# Nanobody mutations against bacterial D-threitol dehydrogenase

Target, D-threitol dehydrogenase: MKPFSELLSLAGRTAVVTGGASGIGLAIAQRLAGQGAVVCLVDRNEKVAEIAVGLGSQHCGVHTDVTDEAAIATACSTILSQLGHVDILVNNAGIALIASAAELETSAWDLTMAINLRAPFLFARALGPAMCKKGFGRIVNIASQAALVALDKHAAYGASKAGILGLTKVLAFEWGPSGVTVNAISPTVVETELGKQVWSGPVGDAFRAQVPTGRFAQPDEIACAVAYLVSNAAAMVNGENLVVDGGYTIR

Starting nanobody, numbered sequentially along the chain: QVQLVESGGGLVQAGGSLRLSCAASESILDFIAMGWFRQAPGPEREFVATILYYKGFTYYRNSVKGRFTISRDNAKNTVYLQMNNMKPEDTAVYYCAAGDDEYVAQPGYYDYWGQGTQVTVSS

Predicted complex (target, then binder):
């Protein structure tokens, strides 16, 4: 019986994290690097390469606009050239354009789909076939509680995150025979430095009261769930949506 | 330490125009969003407009759509708000903000704020 810590180790693995320069994505990258992975951050932030080196000199960053299909293809080619292979893909980049459904512009809808749904598909299509050929891969798509329950004024966001659950299942089915697992994580509100002001006061207190654990998630709590799903310990977890929401969606 | 400095506020007659500027101390492309918010008498800052990194996508509060235009000059690290056909209801302190979160029209998701500039629209 192997030690559980050995099963959780990512030593010798390479990982791509989109939206990795800040927030939940950076927390994921830090956790995967801490488990021994070499990480490549993909982000629109022009300082992404500098941020990646801050995690350790072995890590890299690629400046990419994920709304641009050609840019995604170029980024994936660059990553494969630099790392030799990709074992882990975490699709975390996302956007939320909040408006009532009756007032939501088509351009806002299209941008949301391009970032939250199409980009994960394009990264998976670019990197997944090589994972299949090698017989190992882990893909984790960051969805949201909005994929499962209605949040007011979240029509485009909710549709895109529910769509991620569908994409996850199909890729899990097609690539599972080749030793590649594809899963989603659906967090609730995550307390980043940036989010603390929104959730202060009565509105935040009311929302926390609806969460059975009585609090929001921390970024590393999501990162730990990712670290499990991409590990050798999670080999039979495939096509799943792991809800990390303190019980919000089951009430 | 990101610094944002607004300018261009002042007094204008109804139907008139003003242009606000926001000079950033760092590259505005380092953020997902640059936005304008406003605060009339009362506790809450109200979303006005945002310009996103992604293709320079712009998004507006409905009450200003067609009258206000947000734009940017990446080389000067400056964001603008052109306010046309102004109404007394537009009277407020206007704030420039920068954010790096998914939510781009909510004031609590912006970490860096300017000091604000007063805009007054007289009848």
């Amino acid at each position: 019986m192997k030690p559980f810590s050995e099963l959780l180790s990512l030593a010798g693995r390479t990982a791509v994290v989109t939206g990795g320069a800040s927030g939940i994505g950076l927390a994921i990258a830090q956790r995967l690097a801490g488990q021994g992975a070499v990480v490549c951050l993909v982000d629109r932030n022009e300082k992404v390469a500098e941020i990646a080196v801050g995690l350790g000199s072995q890590h890299c960053g690629v400046h990419t606009d994920v709304t641009d299909e050609a840019a995604i293809a170029t980024a994936c080619s660059t990553i494969l050239s630099q790392l030799g292979h990709v074992d882990i893909l975490v699709n975390n980049a996302g956007i939320a354009l909040i408006a009532s459904a009756a007032e939501l512009e088509t351009s806002a809808w299209d941008l949301t789909m391009a970032i939250n749904l199409r980009a994960p598909f394009l990264f998976a299509r670019a990197l997944g076939p090589a994972m299949c050929k090698k017989g190992f891969g882990r893909i984790v798509n960051i969805a949201s509680q909005a994929a499962l329950v209605a949040l007011d004024k979240h029509a485009a966001y909710g549709a895109s995150k529910a769509g991620i659950l569908g994409l996850t299942k199909v890729l899990a089915f097609e690539w599972g025979p080749s030793g590649v697992t594809v899963n989603a994580i659906s967090p609730t509100v995550v307390e980043t430095e940036l989010g603390k002001q929104v959730w202060s006061g009565p509105v935040g207190d009311a929302f926390r009261a609806q969460v059975p654990t009585g609090r929001f998630a921390q970024p590393d709590e999501i990162a730990c769930a990712v670290a499990y799903l991409v590990s050798n310990a999670a080999a039979m977890v495939n096509g799943e949506n792991l809800v990390v929401d303190g019980g919000y969606t089951i009430r | 330490q990101v610094q944002l400095v607004e300018s261009g506020g002042g007094l204008v007659q109804a139907g008139g125009s003003l242009r606000l500027s926001c000079a950033a101390s760092e590259s505005i492309l380092d953020f997902i969003a640059m936005g304008w918010f406003r605060q009339a008498p009362g506790p809450e800052r109200e979303f006005v407009a945002t310009i996103l990194y992604y293709k320079g996508f712009t998004y507006y509060r409905n009450s200003v759509k067609g009258r206000f235009t947000i734009s940017r000059d990446n080389a000067k690290n400056t964001v603008y708000l052109q306010m046309n056909n102004m109404k007394p209801e537009d009277t407020a302190v206007y704030y420039c903000a920068a954010g790096d979160d998914e939510y781009v029209a909510q004031p609590g998701y912006y970490d860096y704020w300017g000091q604000g500039t007063q805009v007054t629209v007289s009848s």

All structures and effects on binding are computed rather than measured, and may not hold in an experiment.

## Leu52→Gly and Glu102→Lys

With Leu52→Gly in CDR2 and Glu102→Lys in CDR3, the candidate is a far poorer predicted binder than the starting design. Glycine gives up the leucine's slight contact with target Ile95 and Leu111. Lysine keeps the glutamate's hydrogen bonds to target Ala96 and Tyr157, but no longer fits closely against Gly94 or Tyr157. A looser CDR2, a poorly accommodated positive charge, or both could be responsible.

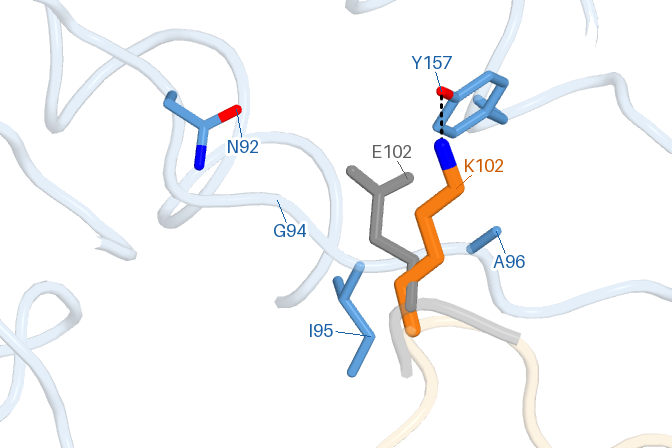
Glu102→Lys beside target Gly94, Ile95, Ala96 and Tyr157, with the old side chain gray, the new one orange and target residues blue. Each close-up shows one of several predicted models, with close polar atoms joined by dashes; only those that persist from model to model count as bonds in the text.

## Tyr59→Trp and Glu102→Ile

Combining Tyr59→Trp in CDR2 with Glu102→Ile leaves computed binding about level, so the starting design stays. Tryptophan trades contact with target Leu97 for Ala99 and loses the hydrogen bond to the Ile98 backbone. Isoleucine cannot hydrogen-bond to target Tyr157, but still lies against it, Gly94 and Ile95, and keeps the backbone bond to Ala96. Fit may therefore matter more than negative charge at binder position 102.

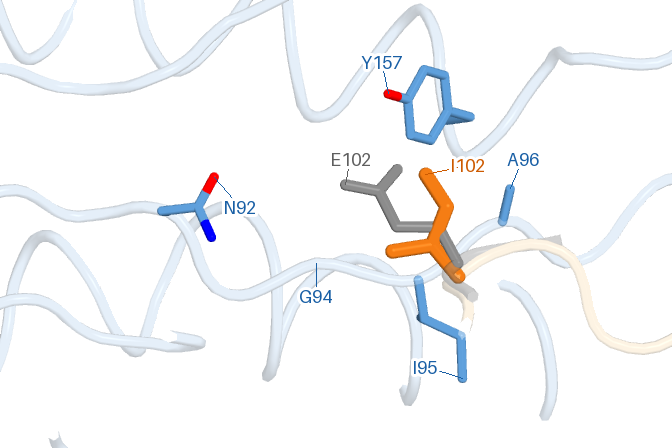
Glu102→Ile among target Gly94, Ile95, Ala96 and Tyr157.

## Phe31→Met

Phe31→Met in CDR1 is predicted to impair binding and is dropped. Both side chains only graze target Arg44, so their direct contacts do not explain the result. Binder Glu26 does lose its salt bridge to target Lys47, which suggests that the ring helps hold CDR1 in shape.

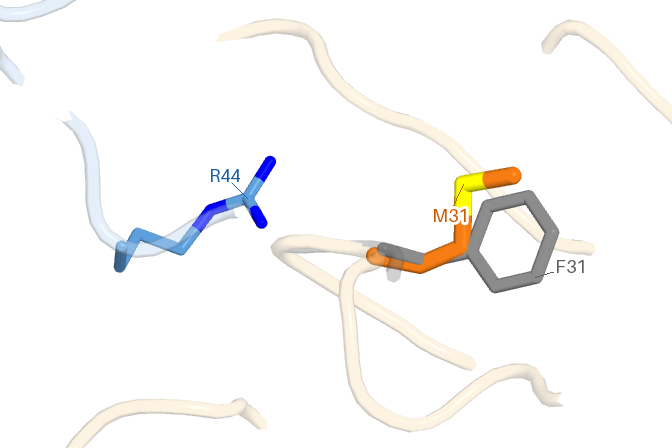
Phe31→Met next to target Arg44.

## Ile32→Glu and Tyr109→Trp

The candidate carrying Ile32→Glu in CDR1 and Tyr109→Trp in CDR3 ranks worse than the starting design. Glutamate replaces nonpolar contact with target Arg44 by a salt bridge. Tryptophan rests against target Trp199, whereas tyrosine hydrogen-bonds to it and touches Val198. The binder also loses contacts from Glu26, Tyr53 and Tyr59 to target Lys47, Asp65 and Leu97, respectively. The new ion pair apparently cannot offset these losses, though neither mutation can be blamed alone.

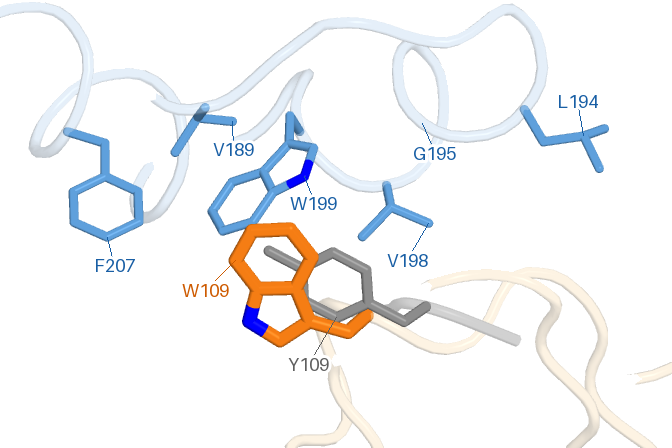
Tyr109→Trp near target Leu194, Val198 and Trp199.

## Tyr59→Trp

On its own, Tyr59→Trp ranks about the same as the starting design and is not kept. The larger ring again holds on to target Ala108 and reaches Ala99, at the cost of the Leu97 contact and the Ile98 hydrogen bond. This looks like an even exchange, and it implies that Glu102→Ile is also roughly neutral in the earlier pair.

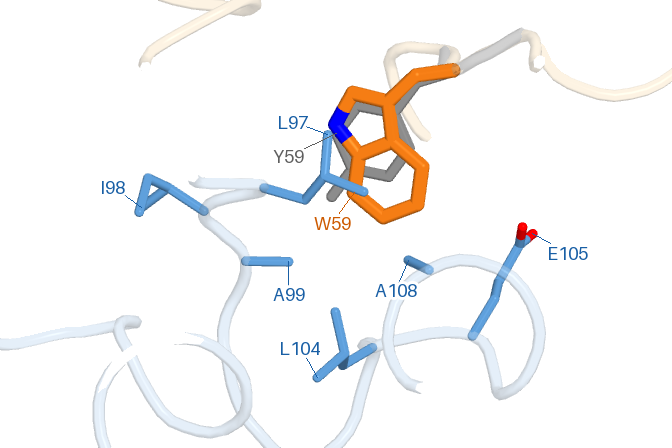
Tyr59→Trp with target Leu97, Ile98, Ala99 and Ala108.

## Ile32→Leu and Leu52→Ile

The modelled interface improves with Ile32→Leu and Leu52→Ile, making this the best design so far. Binder position 32 stays against target Arg44, while position 52 turns a marginal contact with target Ile95 into a firm one. Nearby, binder Phe31 gains a backbone hydrogen bond to target Arg44, and binder Tyr54 exchanges target Ile95 for Val66. Both mutations change branching while preserving size and hydrophobicity, so the pair probably lets the loops settle more closely. Both carry forward.

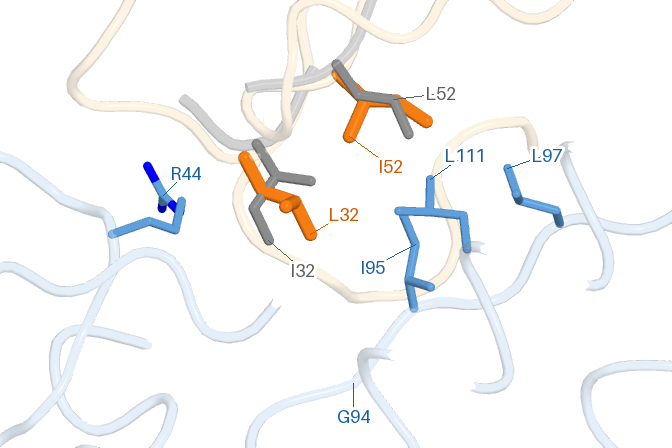
Ile32→Leu and Leu52→Ile alongside target Arg44, Ile95, Leu97 and Leu111.

## Val104→Tyr

Computed binding goes down sharply with Val104→Tyr in CDR3, and valine stays. Valine sits against target Ile95, whereas tyrosine lies against Ala96 and Leu97. That exchange alone hardly explains so large a drop; the ring may be too bulky for CDR3 to seat well along this target loop.

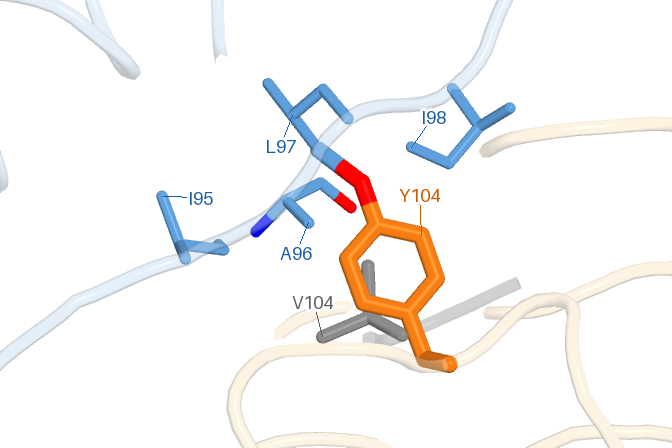
Val104→Tyr beside target Ile95, Ala96, Leu97 and Ile98.

## Tyr54→Arg and Tyr103→Phe

Together, Tyr54→Arg in CDR2 and Tyr103→Phe in CDR3 rank far worse than the best design so far and are discarded. The candidate cannot be placed reliably on the target, so its contacts are unknown. Before mutation, binder Tyr54 nestles among target Arg44, Asp65, Val66, Thr67 and Ile115, while binder Tyr103 meets target Ala96 and Ile98 and hydrogen-bonds to His154. Arginine would put a positive charge near target Arg44, and phenylalanine lacks the hydrogen-bonding hydroxyl. Either could contribute.

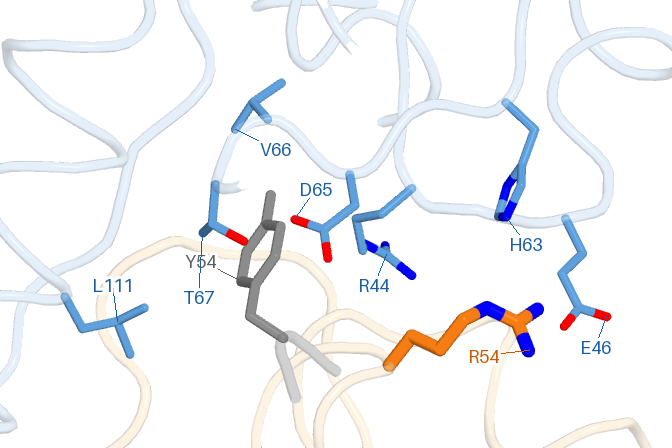
Tyr54→Arg laid onto the earlier design's pose, with target Arg44, Asp65, Val66 and Thr67.

## Asp30→Thr and Ala105→Asn

Asp30→Thr in CDR1 and Ala105→Asn in CDR3 give a far better predicted binder, which becomes the best design so far. Aspartate forms a salt bridge with target Lys47 but also sits near the like charge of Glu46. Threonine gives up the bridge, keeps the backbone hydrogen bonds to target Arg44 and Asn45, and rests against both Glu46 and Lys47.

Where alanine has no lasting contact, asparagine reaches target Leu97 and Ile98 and hydrogen-bonds to the Ile98 backbone, a role that binder Tyr59 relinquishes. Relief of repulsion and a new CDR3 anchor are both plausible causes, and their shares cannot be separated.

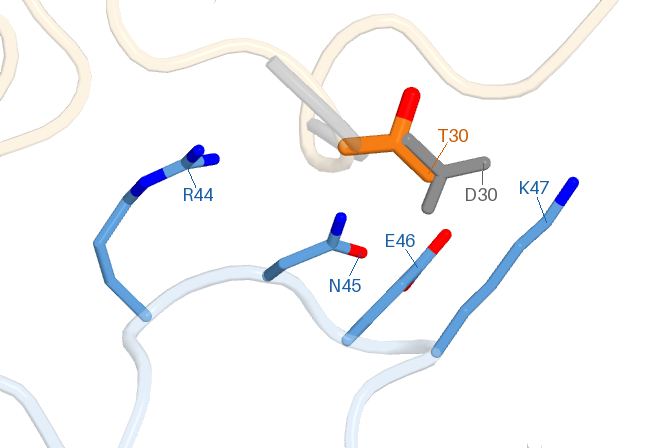
Asp30→Thr against target Arg44, Asn45, Glu46 and Lys47.

## Tyr53→Asp

Tyr53→Asp in CDR2 is predicted to improve binding and joins the best design so far. Aspartate loses the tyrosine's hydrogen bond to target His63, but stays against Arg44 and adds a salt bridge to it. That arginine also gains a backbone hydrogen bond from binder Leu29, while losing its contact with binder Leu32 and its salt bridge with binder Asp100. Position 53 seems a particularly good place from which to pair with its charge.

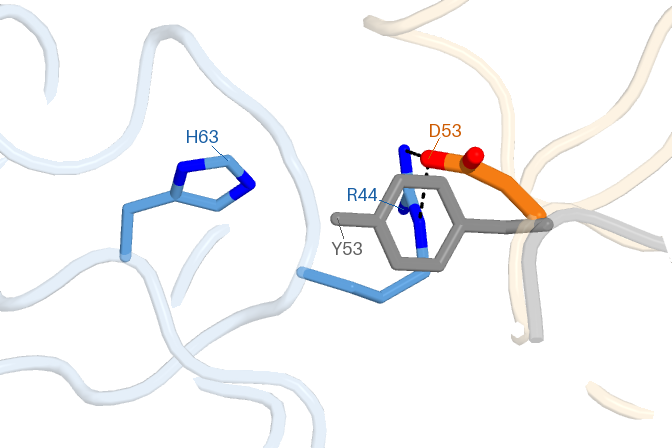
Tyr53→Asp with target Arg44 and His63.

## Leu32→Phe and Asp53→His

With Leu32→Phe and Asp53→His the modelled interface deteriorates, and neither is kept. Phenylalanine retains contact with target Ile95 and adds Arg44, while histidine offers that arginine a hydrogen bond in place of the salt bridge. Losing the charge pair is a likely cost, although the larger ring at binder position 32 may also play a part.

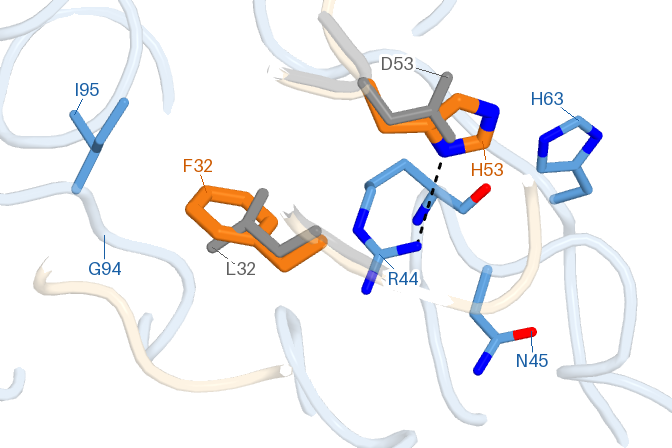
Leu32→Phe and Asp53→His near target Arg44, His63 and Ile95.

## Leu29→Arg and Asp111→Phe

Leu29→Arg in CDR1 and Asp111→Phe in CDR3 make little difference to computed binding, leaving the best design so far in place. Like leucine, arginine touches target Glu46 and bonds to Arg44 through its backbone; it forms no salt bridge. Phenylalanine keeps the aspartate's contact with target Leu194 and extends to Gly195. Neither position appears very selective.

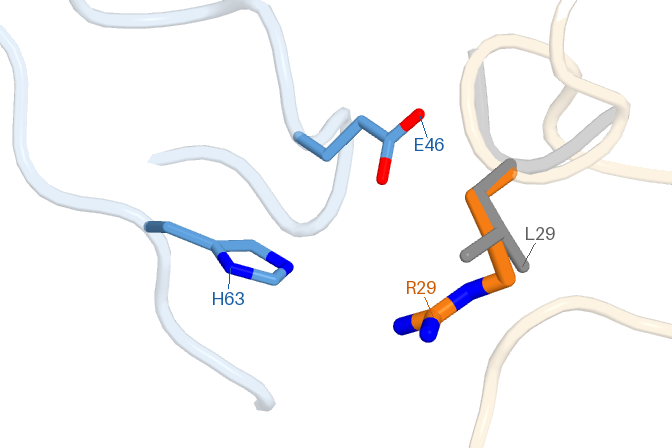
Leu29→Arg near target Glu46 and His63.

## Tyr59→Lys and Gly108→Tyr

The candidate with Tyr59→Lys in CDR2 and Gly108→Tyr in CDR3 roughly ties the best design so far and is not adopted. Lysine stays against target Leu97, loses Ala108 and forms a salt bridge with Glu105. Where glycine only brushes target Val198, tyrosine covers Val198, Trp199 and Val203 and adds a backbone hydrogen bond to Trp199. Contacts around target Ile95 and Leu97 also rearrange, so gains and losses may cancel.

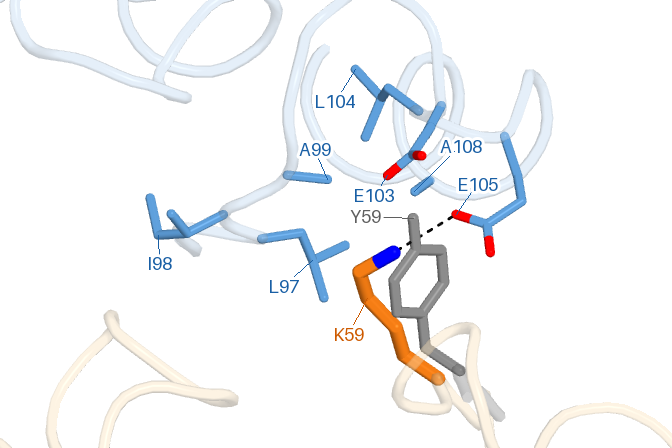
Tyr59→Lys among target Leu97, Glu105 and Ala108.

## Leu29→Ala and Ile52→Val

Computed binding holds about steady under Leu29→Ala and Ile52→Val, and neither carries forward. Alanine keeps only faint contact with target Arg44 and Glu46, without the backbone hydrogen bond. Valine leaves target Leu97 and just reaches Ile95. Binder Phe57 picks up the Leu97 contact, which may help compensate for the shorter side chains.

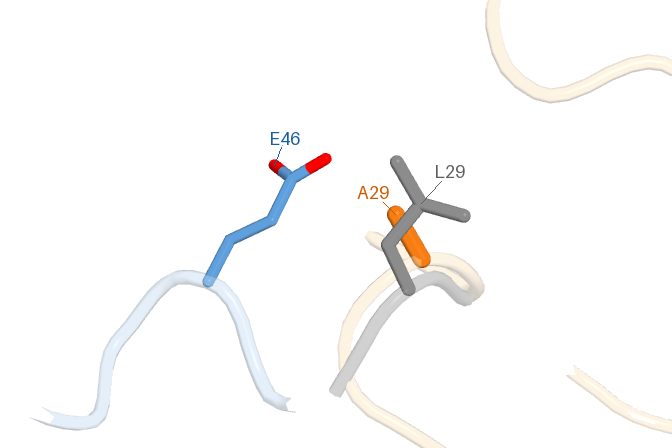
Leu29→Ala beside target Glu46.

## Lys55→Gly and Tyr109→Phe

Lys55→Gly in CDR2 with Tyr109→Phe in CDR3 yields a comparable predicted binder, so the best design so far stands. Glycine gives up a salt bridge to target Asp65 and a hydrogen bond to Thr67, while phenylalanine lies against Trp199 as tyrosine does. The lysine's polar contacts may be worth little, perhaps because water can replace them.

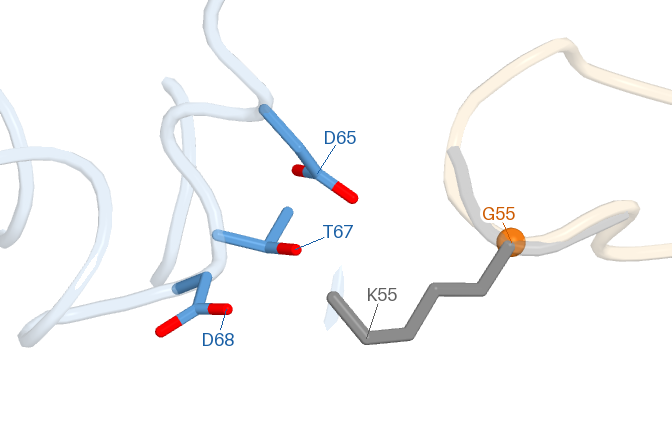
Lys55→Gly next to target Asp65, Thr67 and Asp68.

## Asp100→Ser

Asp100→Ser in CDR3 leaves the ranking essentially unchanged and is not retained. Aspartate rests against target Ser22, which serine scarcely reaches. With binder Asp53 now supplying the salt bridge to target Arg44, the charge at position 100 seems dispensable.

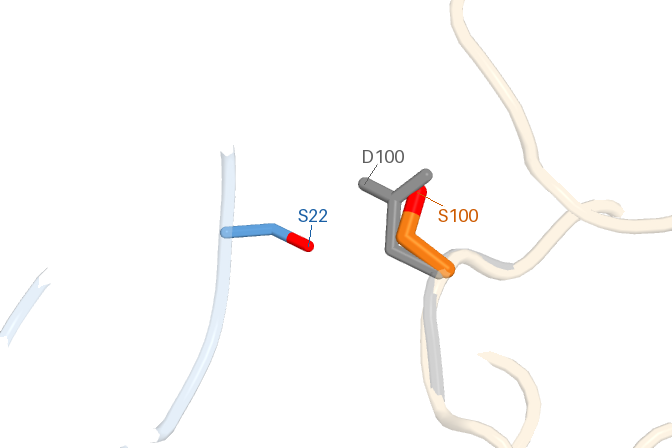
Asp100→Ser beside target Ser22.

## The design with Asp30→Thr, Ile32→Leu, Leu52→Ile, Tyr53→Asp and Ala105→Asn

The best design overall carries these five mutations. It is a far better predicted binder than the starting nanobody, and its interface is modelled with confidence.

Final sequence: QVQLVESGGGLVQAGGSLRLSCAASESILTFLAMGWFRQAPGPEREFVATIIDYKGFTYYRNSVKGRFTISRDNAKNTVYLQMNNMKPEDTAVYYCAAGDDEYVNQPGYYDYWGQGTQVTVSS

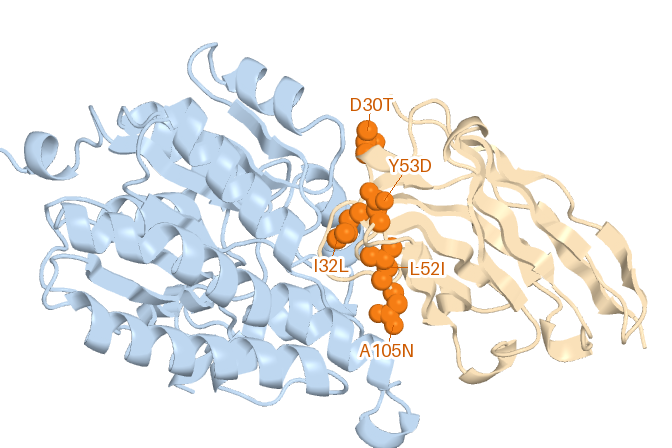
The whole final complex, with the target pale blue, the binder pale orange and the side chains that differ from the start as orange spheres.

## What the predictions favor against this target

Along the target loop from Arg44 to Lys47, the predictions favor backbone hydrogen bonds from CDR1 and carefully placed charge. Aspartate at binder position 53, paired with target Arg44, is the only gain traced to a single mutation. Neutral threonine at binder position 30, phenylalanine at 31 and leucine at 32 accompany it. An acid beside target Glu46 looks best avoided, and candidates with glutamate or phenylalanine at binder position 32 rank worse, though each carries a second mutation.

Along target Gly94 to Ile98, the favored binder has compact aliphatic side chains at 52 and 104, backbone bonds from 102 and 104 to target Ala96, and asparagine at 105 to reach the backbone of target Ile98. Binder position 102 accepts glutamate or isoleucine. Binder Tyr54 and Tyr103 make broad aromatic contacts worth preserving, and Phe57, never mutated, covers the target helix around Ala108. The predictions argue strongly against tyrosine at binder position 104, and against the pairs Gly52 with Lys102 and Arg54 with Phe103.

Binder positions 29, 55, 59, 100, 108, 109 and 111 appear more permissive, mostly on the evidence of paired mutations. Extra contact or another salt bridge there need not raise computed binding, which seems to depend more on fitting shape and charge to the two target loops.